Side-chain changes in a minibinder against a bacterial peroxiredoxin

The surface this binder covers is a patchwork of loops and helices, with a proline-rich pocket, stretches of exposed backbone and a scattering of charged side chains. It belongs to a peroxiredoxin from the Terrabacteria group. The binder is an 88-residue protein with three helices.

Target sequence: MTGSQLPPDLPVPEDDGAAAHLPGTAVPPVELRATDGATVRLDALGPDRTVIYAYPLTARPGTEPPDGWDSIPGARGCTPEACGFRDHHQDLRAAGAVDVFGLSSQDVDYQREVVERLHLPFRMLSDPTHSLAGALGLPTFDAGGLTLYKRLTLIIRDGVVEHAFYPVFPPDQHAHQVLTWLRGQRT

Starting binder: SEWLEYADEQIAIAEEEDEFLEEKIRELREEIARAGGAERARLERKLAHKQRKLARSEELMRELRRYRGEGNIPQIKIRIRQLQYLNN

A model of the two together, with the target as the first chain:
């Protein structure tokens, strides 16, 4: 199965209930900078579905990860997750996702390097002050003096959180999980 | 073809990661030589972890280079994903 591709020591996150309030919540008027230089109003995304996947931190080559990173459930897998969304991007759009964003607490310049290096066809939203976490009650965790988003994906439709994926596991299969959900929606 | 070019890029990234990791291993060995007690034990565990990571990276890169040479796209995809998990 696909489990043979996973590192044998990859810790599995547990559902702590941190996303239970999200479905049906009105999206607040939070503005975030995107990697293409735009400012994106999250309450003004329009009537169609937008996918926002929150992730902790994509490693930059030649940098030390936070201490104990490999043992924190849900922390590893940012690169495989992003690449999964890249690989399924056309299918996600065909299934009704008019936009896909990654979301993290790194600044726009950090995220732009990731988008370029991984050849991502979608943008990242930068939230260094965790304004969306504060406004929607999104889960975070601390590592190495950083406050980071836990891995979680929102489907936003018509200004409302339609669905939340939490916990997200395994990260490299997550874009396919989202695609399957989108294809399963009948309206 | 696009996967072959992507494999070349991913190998280059992993080589940079291995060079950085080798530097950290050298630094840890120097620290361990001057440490004792619980601090030495902690540093030795950190060293062992980094050594396992380097060995795994080298193994994955050998396999990726082989499959890249063969043009075996399914196996290229698997090795790239495994390197990506290893490095984040």
């Amino acid at each position: 199965m696909t489990g043979s591709q996973l590192p044998p020591d990859l810790p599995v996150p547990e559902d702590d209930g941190a996303a239970a309030h999200l479905p049906g919540t009105a999206v607040p008027p939070v503005e975030l900078r995107a990697t293409d230089g735009a400012t994106v109003r999250l309450d003004a995304l329009g009537p169609d579905r937008t996918v926002i996947y929150a992730y902790p931190l994509t490693a930059r080559p030649g940098t030390e990860p936070p201490d104990g990173w490999d043992s924190i459930p849900g922390a590893r897998g940012c690169t495989p997750e992003a690449c999964g969304f890249r690989d399924h991007h056309q299918d996600l759009r065909a299934a009704g996702a008019v936009d896909v964003f990654g979301l993290s607490s790194q600044d726009v310049d950090y995220q732009r390097e990731v988008v370029e290096r991984l050849h991502l066809p979608f943008r990242m939203l930068s939230d260094p002050t965790h304004s969306l976490a504060g406004a929607l009650g999104l889960p975070t965790f601390d590592a190495g003096g950083l406050t980071l988003y836990k891995r979680l994906t929102l489907i936003i439709r018509d200004g409302v959180v339609e669905h939340a994926f939490y916990p997200v596991f395994p990260p490299d299969q997550h874009a396919h999980q989202v695609l399957t959900w989108l294809r399963g929606q009948r309206t | 073809s696009e996967w072959l070019e992507y494999a070349d890029e991913q190998i280059a990234i992993a080589e940079e990661e291995d060079e950085f990791l080798e530097e950290k291993i050298r630094e840890l060995r120097e620290e361990i030589a001057r440490a004792g007690g619980a601090e030495r034990a902690r540093l030795e565990r950190k060293l062992a972890h980094k050594q396992r990571k380097l060995a795994r990276s080298e193994e994955l890169m050998r396999e990726l280079r082989r499959y890249r040479g063969e043009g075996n796209i399914p196996q290229i995809k698997i090795r790239i994903r495994q390197l990506q998990y290893l490095n984040n």

Every structure and binding effect described here is computed, and none has been measured. Each mutant is made from the template, meaning the best design so far, and is compared with it. Mutations are always in the binder.

1. How does Glu17Asn change predicted affinity for the target? Glu17, in the first helix, rests against the target's Pro61. Computed affinity rises sharply, and this mutant becomes the template. Asn17 hydrogen-bonds to the backbone of target Gly62, while binder Glu16 takes over the contact with Pro61. Binder Lys46 and Lys53 also gain salt bridges to target Asp67 and Asp70. A short, neutral amide probably suits this loop better than an acid does, given the target's acidic residues nearby.

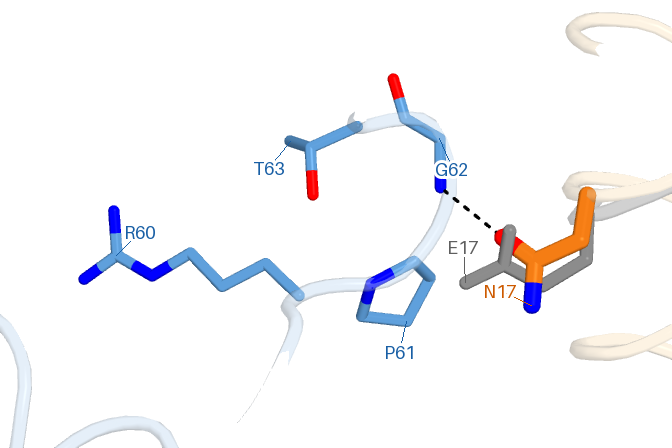
Glu17Asn beside target Arg60, Pro61, Gly62 and Thr63, with the old side chain gray, the new one orange and target residues blue. The close-ups each come from a single predicted structure, whose polar contacts are dashed; the text goes by what most predictions agree on, which may be fewer bonds.

2. How do Glu16Ile and Asn17Glu together alter the interaction? Glu16 lies against target Pro61, and Asn17 bonds to the backbone of target Gly62. The predicted interaction is greatly diminished, so the template stays. Ile16 only grazes Pro61, and the salt bridges from binder Lys46 and Lys53 disappear. Glu17 reaches both Pro61 and the Gly62 backbone, which suggests that the hydrogen bond alone is not enough, though either mutation could be responsible.

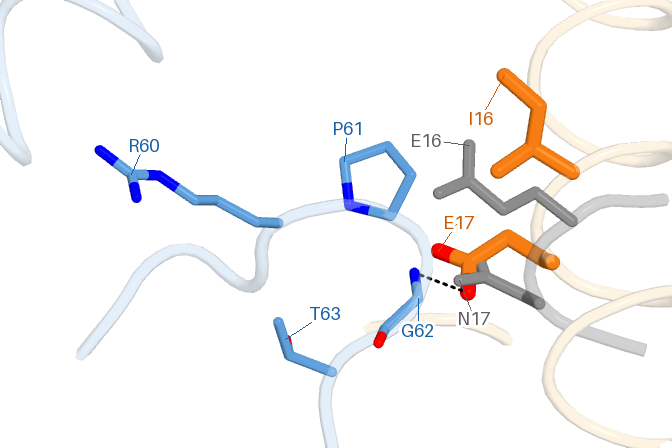
Glu16Ile and Asn17Glu with the target loop from Arg60 to Thr63.

3. Is a mutant with Glu23Arg and Arg81Thr predicted to bind better or worse than the template? Glu23 has no stable target contact, while Arg81, in the third helix, packs against target Asp172 and forms a salt bridge with it. The prediction is better binding, and both mutations are carried forward. Thr81 still touches Asp172, Arg23 finds no partner, and binder Asn88 settles against target Thr58 and Ala59. A smaller residue at 81 may help the helix seat, or the charge reversal at 23 may contribute from a distance.

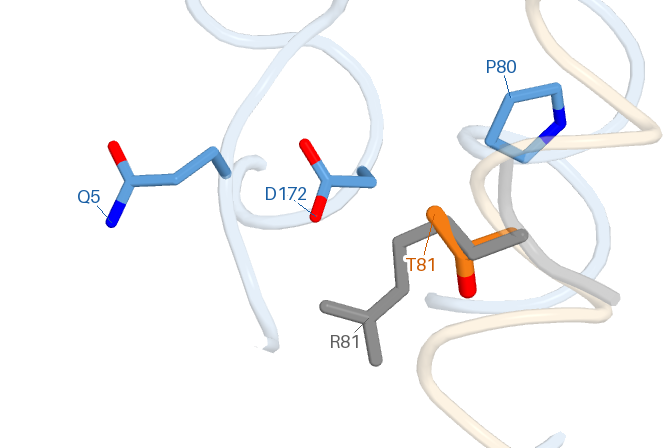
Arg81Thr with target Gln5, Pro80 and Asp172.

4. Is Asn88Leu expected to help or harm binding? Asn88, the binder's last residue, touches target Thr58 and Ala59 and hydrogen-bonds to Leu57, Gly77, Cys78 and Thr79, mostly through their backbone. The change harms predicted binding and is dropped. Leu88 lies against target Ala59 and Trp69 and bonds to Thr79 through its own backbone. A bulky hydrocarbon is probably a poor match for a site lined with polar groups.

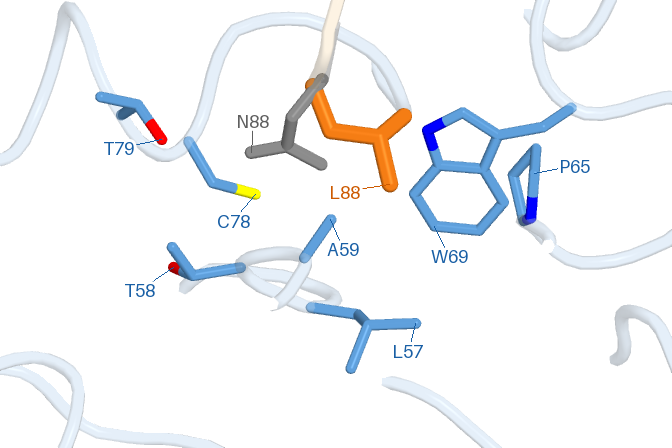
Asn88Leu among target Leu57, Thr58, Ala59, Trp69, Cys78 and Thr79.

5. What do Asn17Asp and Lys53Met do to predicted affinity? Asn17 bonds to the backbone of target Gly62, and Lys53, in the second helix, pairs with target Asp70. Computed affinity falls steeply, and the template stands. Asp17 keeps the backbone bond and touches target Pro61, but Met53 has no lasting contact. The binder shifts, breaking the bonds from its Tyr6 and Glu9 to target Arg86 and His119. Adding an acid and removing a base near an acidic stretch of the target could both be costly.

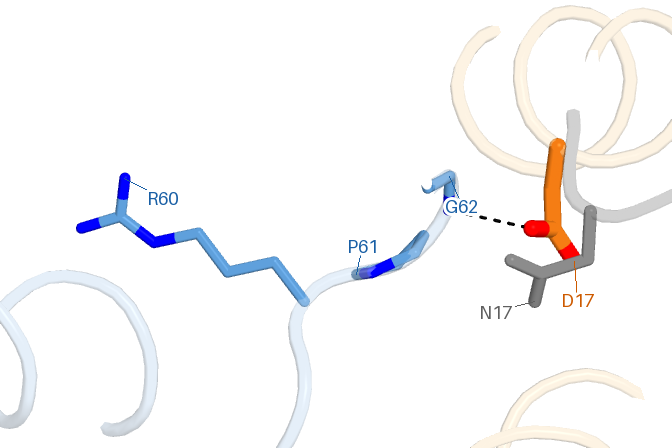
Asn17Asp beside target Arg60, Pro61 and Gly62.

6. What happens to the interaction with Ile78Tyr and Thr81Asp? In the template, Ile78 sits against target Gly3 and Ser4, and Thr81 against target Asp172. The modelled interaction is diminished, and neither mutation is kept. The binder moves, putting Tyr78 against target Met1 and Gln5. Asp81 forms a salt bridge with target Arg86 but also comes close to target Asp87. That repulsion, or the extra bulk at 78, may outweigh the new contacts.

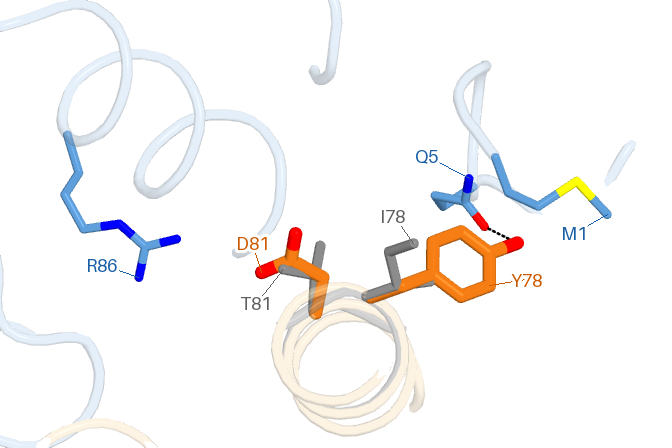
Ile78Tyr and Thr81Asp with target Met1, Gln5 and Arg86, the old binder overlaid on the new pose.

7. Would Tyr85His with Leu86Ala be expected to bind better or worse than the template? Tyr85 fills the target pocket formed by Leu6, Pro7, Leu10, Gly77, Pro80, Pro171 and Asp172, and hydrogen-bonds to Asp172. Leu86 just brushes target Arg76. Predicted binding is far worse, so the template is unchanged. The binder shifts, His85 meets target Gln5, Pro80 and Cys83, and Ala86 makes no stable contact. Lost pocket packing is the likelier cause, although this pair cannot isolate it.

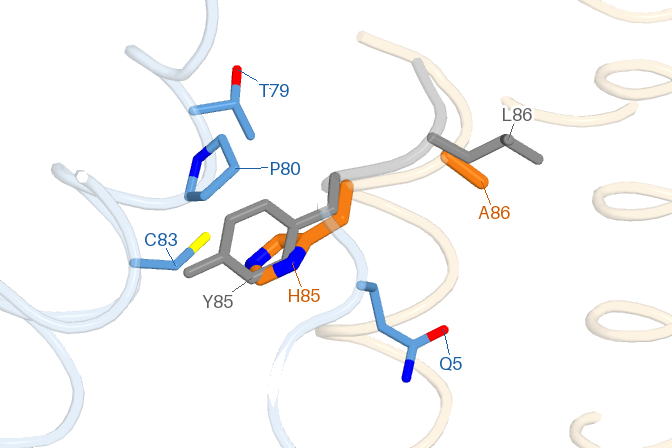
Tyr85His and Leu86Ala with target Gln5, Thr79, Pro80 and Cys83, the old binder overlaid on the new pose.

8. Is Asn17Met a help or a harm? It replaces the amide that bonds to the backbone of target Gly62. It is predicted to do great harm and is set aside. Met17 hardly reaches Gly62, and the other contacts are unchanged. Methionine is neutral too, so removing the original negative charge seems to be only part of what asparagine offers. The loop appears to favor a hydrogen-bonding partner as well.

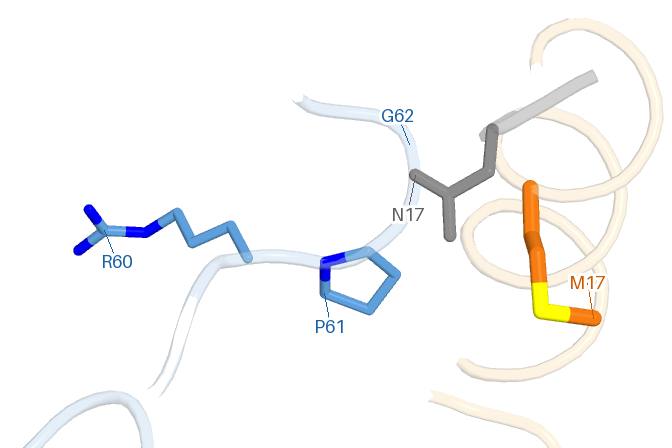
Asn17Met beside target Arg60, Pro61 and Gly62.

9. How do Glu2Leu and Glu5Lys change computed affinity? Both glutamates lie near the binder's N-terminus, and neither has a steady hold on the target. Predicted affinity rises, and both mutations join the template. Leu2 has no lasting contact, and Lys5 only skims target His119. Binder Glu9 gains packing against His119, while binder Tyr6 loses its hydrogen bond to target Arg86. These small changes do not explain the gain, though shedding negative charge may play a part.

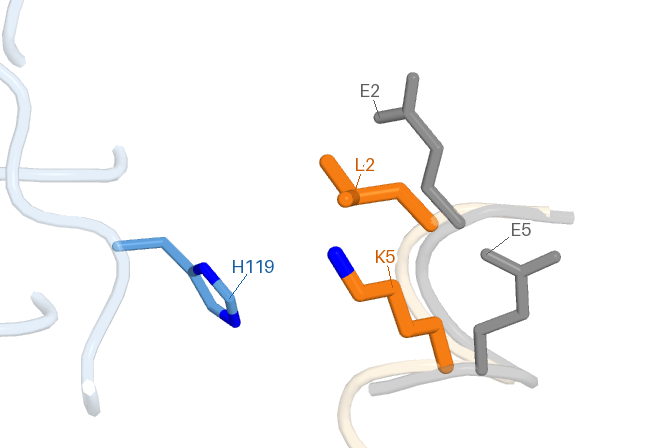
Glu2Leu and Glu5Lys with target His119.

10. How does Tyr85Arg alter the interaction? The tyrosine ring sits among the leucines and prolines of the target pocket, bonded to Asp172. The computed interaction is much weaker, and the template keeps its tyrosine. This mutant cannot be placed on the target with confidence, so its contacts are unknown. A flexible, charged side chain is presumably a poor substitute for a flat ring in a largely nonpolar pocket.

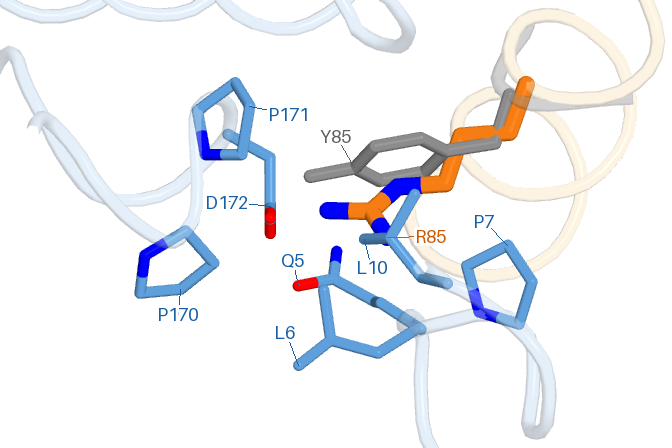
Tyr85Arg overlaid on the template's pose, with target Leu6, Pro7, Leu10, Pro171 and Asp172.

11. Is Lys24Gly with Asn88Asp predicted to bind better or worse than the template? Lys24 grazes target Glu64, and Asn88 bonds to target Leu57 and the Gly77 to Thr79 stretch. Neither: predicted binding is about the same, and the template stays. Asp88 keeps hydrogen bonds to Cys78 and Thr79, and its backbone bonds to target Arg76. The salt bridge from binder Lys53 to target Asp70 is lost. Aspartate's similar size and polarity may let it stand in for asparagine here.

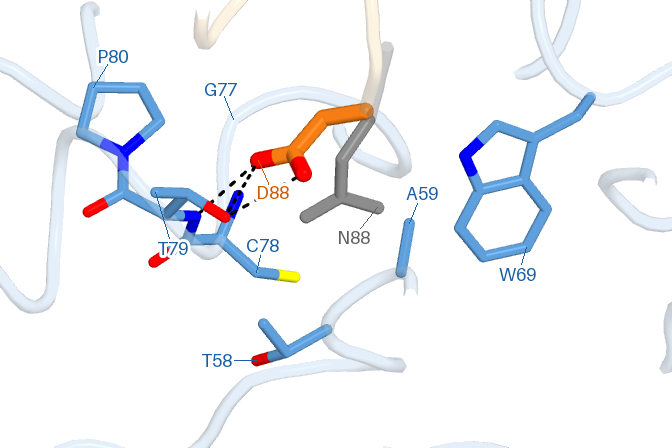
Asn88Asp with target Thr58, Ala59, Trp69 and Gly77 to Pro80.

12. Do Tyr6Leu and Arg34Gly help or harm? Tyr6 leans on target Arg86 and His119, while Arg34 has no regular partner on the target. They do neither, really, to predicted binding, and are not adopted. The new leucine makes only glancing contact with those two residues, and Gly34 has no stable contact. The ring at binder position 6 therefore seems to contribute little, despite lying in the interface.

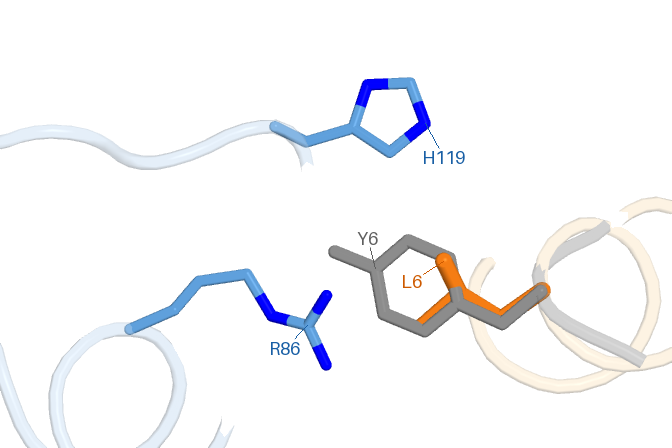
Tyr6Leu with target Arg86 and His119.

13. What does Tyr85Phe do to modelled affinity? Tyr85 both packs into the target pocket and hydrogen-bonds to the backbone and side chain of Asp172. Predicted affinity is essentially unchanged, so the template remains. Phe85 loses those hydrogen bonds but touches all the same pocket residues. Because only a hydroxyl is removed, this suggests that the ring's packing supplies most of the position's value.

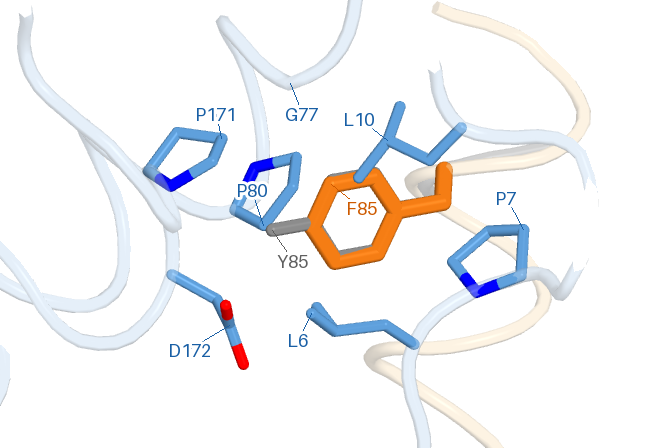
Tyr85Phe among target Leu6, Pro7, Leu10, Gly77, Pro80, Pro171 and Asp172.

14. How do Tyr6Arg and Asn88Ser affect the interaction? Tyr6 rests on target Arg86 and His119, and Asn88 bonds to the target backbone around Leu57 and Cys78. They leave the modelled interaction about the same, and neither is kept. Arg6 pairs with target Asp87 but lies against the like-charged Arg86, effects that may cancel. Ser88 gives up the asparagine's hydrogen bonds and touches target Arg76. Those bonds look dispensable, unless one mutation is compensating for the other.

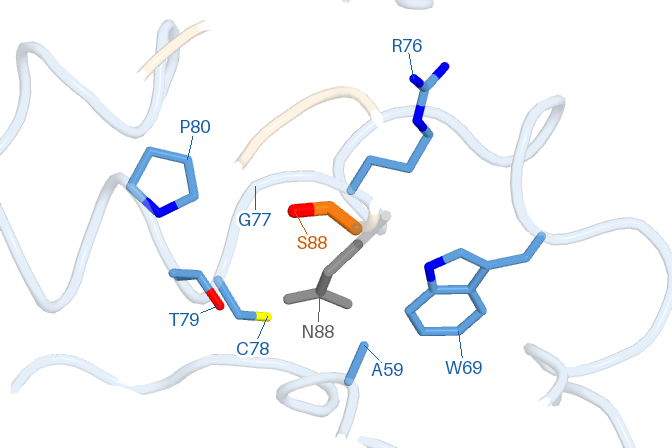
Asn88Ser with target Ala59, Trp69 and Arg76 to Pro80.

15. Is pairing Tyr6Arg with Tyr85Gln expected to help or harm binding? Tyr6 contacts target Arg86 and His119, and Tyr85 occupies the proline-rich pocket. The pair harms predicted binding severely and is dropped. Arg6 again bridges to target Asp87. Gln85 reaches target Leu6, Pro7 and Arg76 but misses the rest of the pocket. Since Tyr6Arg is tolerated alongside Asn88Ser, the missing ring at 85 is the probable cause.

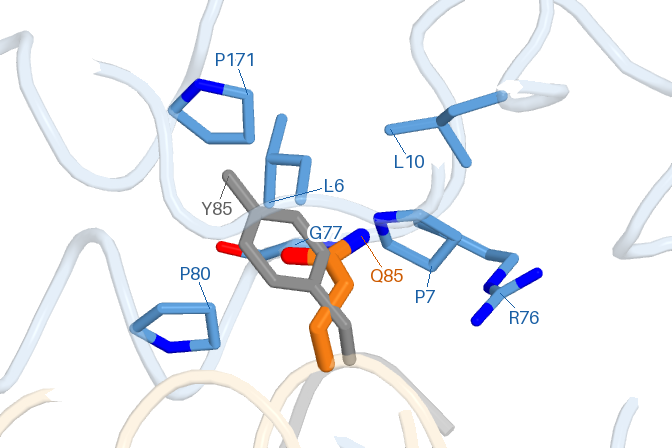
Tyr85Gln with target Leu6, Pro7, Leu10, Arg76, Gly77, Pro80 and Pro171.

The best design overall is mutant 9, which carries Glu2Leu, Glu5Lys, Glu17Asn, Glu23Arg and Arg81Thr. It is predicted to bind far better than the starting binder, and its interface is modelled with confidence.

Final binder: SLWLKYADEQIAIAEENDEFLERKIRELREEIARAGGAERARLERKLAHKQRKLARSEELMRELRRYRGEGNIPQIKIRITQLQYLNN

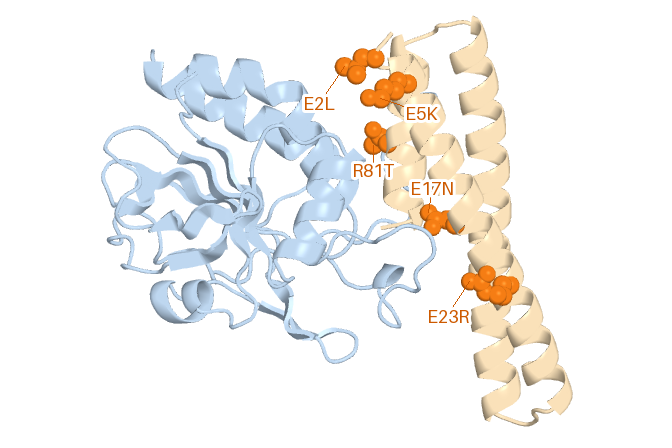
The whole final complex, with the target pale blue, the binder pale orange and side chains that differ from the start shown as orange spheres.

For this target, the predictions favor two features above all. One is an aromatic ring at binder position 85, filling the pocket around target Leu6, Pro7, Pro80 and Pro171. Tyrosine and phenylalanine serve about equally, whereas mutants with arginine, histidine or glutamine there fare far worse, the last two alongside other changes. The other is a short, neutral hydrogen-bonding side chain at position 17, facing the backbone of target Gly62. Asparagine is favored there over methionine and the acids.

Elsewhere on the binder, the predictions favor a small polar residue over leucine at 88, and lean toward threonine over arginine or aspartate at 81, though that position is only changed in pairs. Position 6 is permissive. Phe20, His49, Lys50 and Lys53 cover the target between Gly62 and Asp70, but none is tested alone. Replacing peripheral glutamates accompanies predicted gains, yet mutant 11 becomes more negative at no apparent cost, so the location of a charge probably matters more than the total. The main things to avoid are losing the hydrophobic ring at 85 and placing an acid or a nonpolar side chain at 17.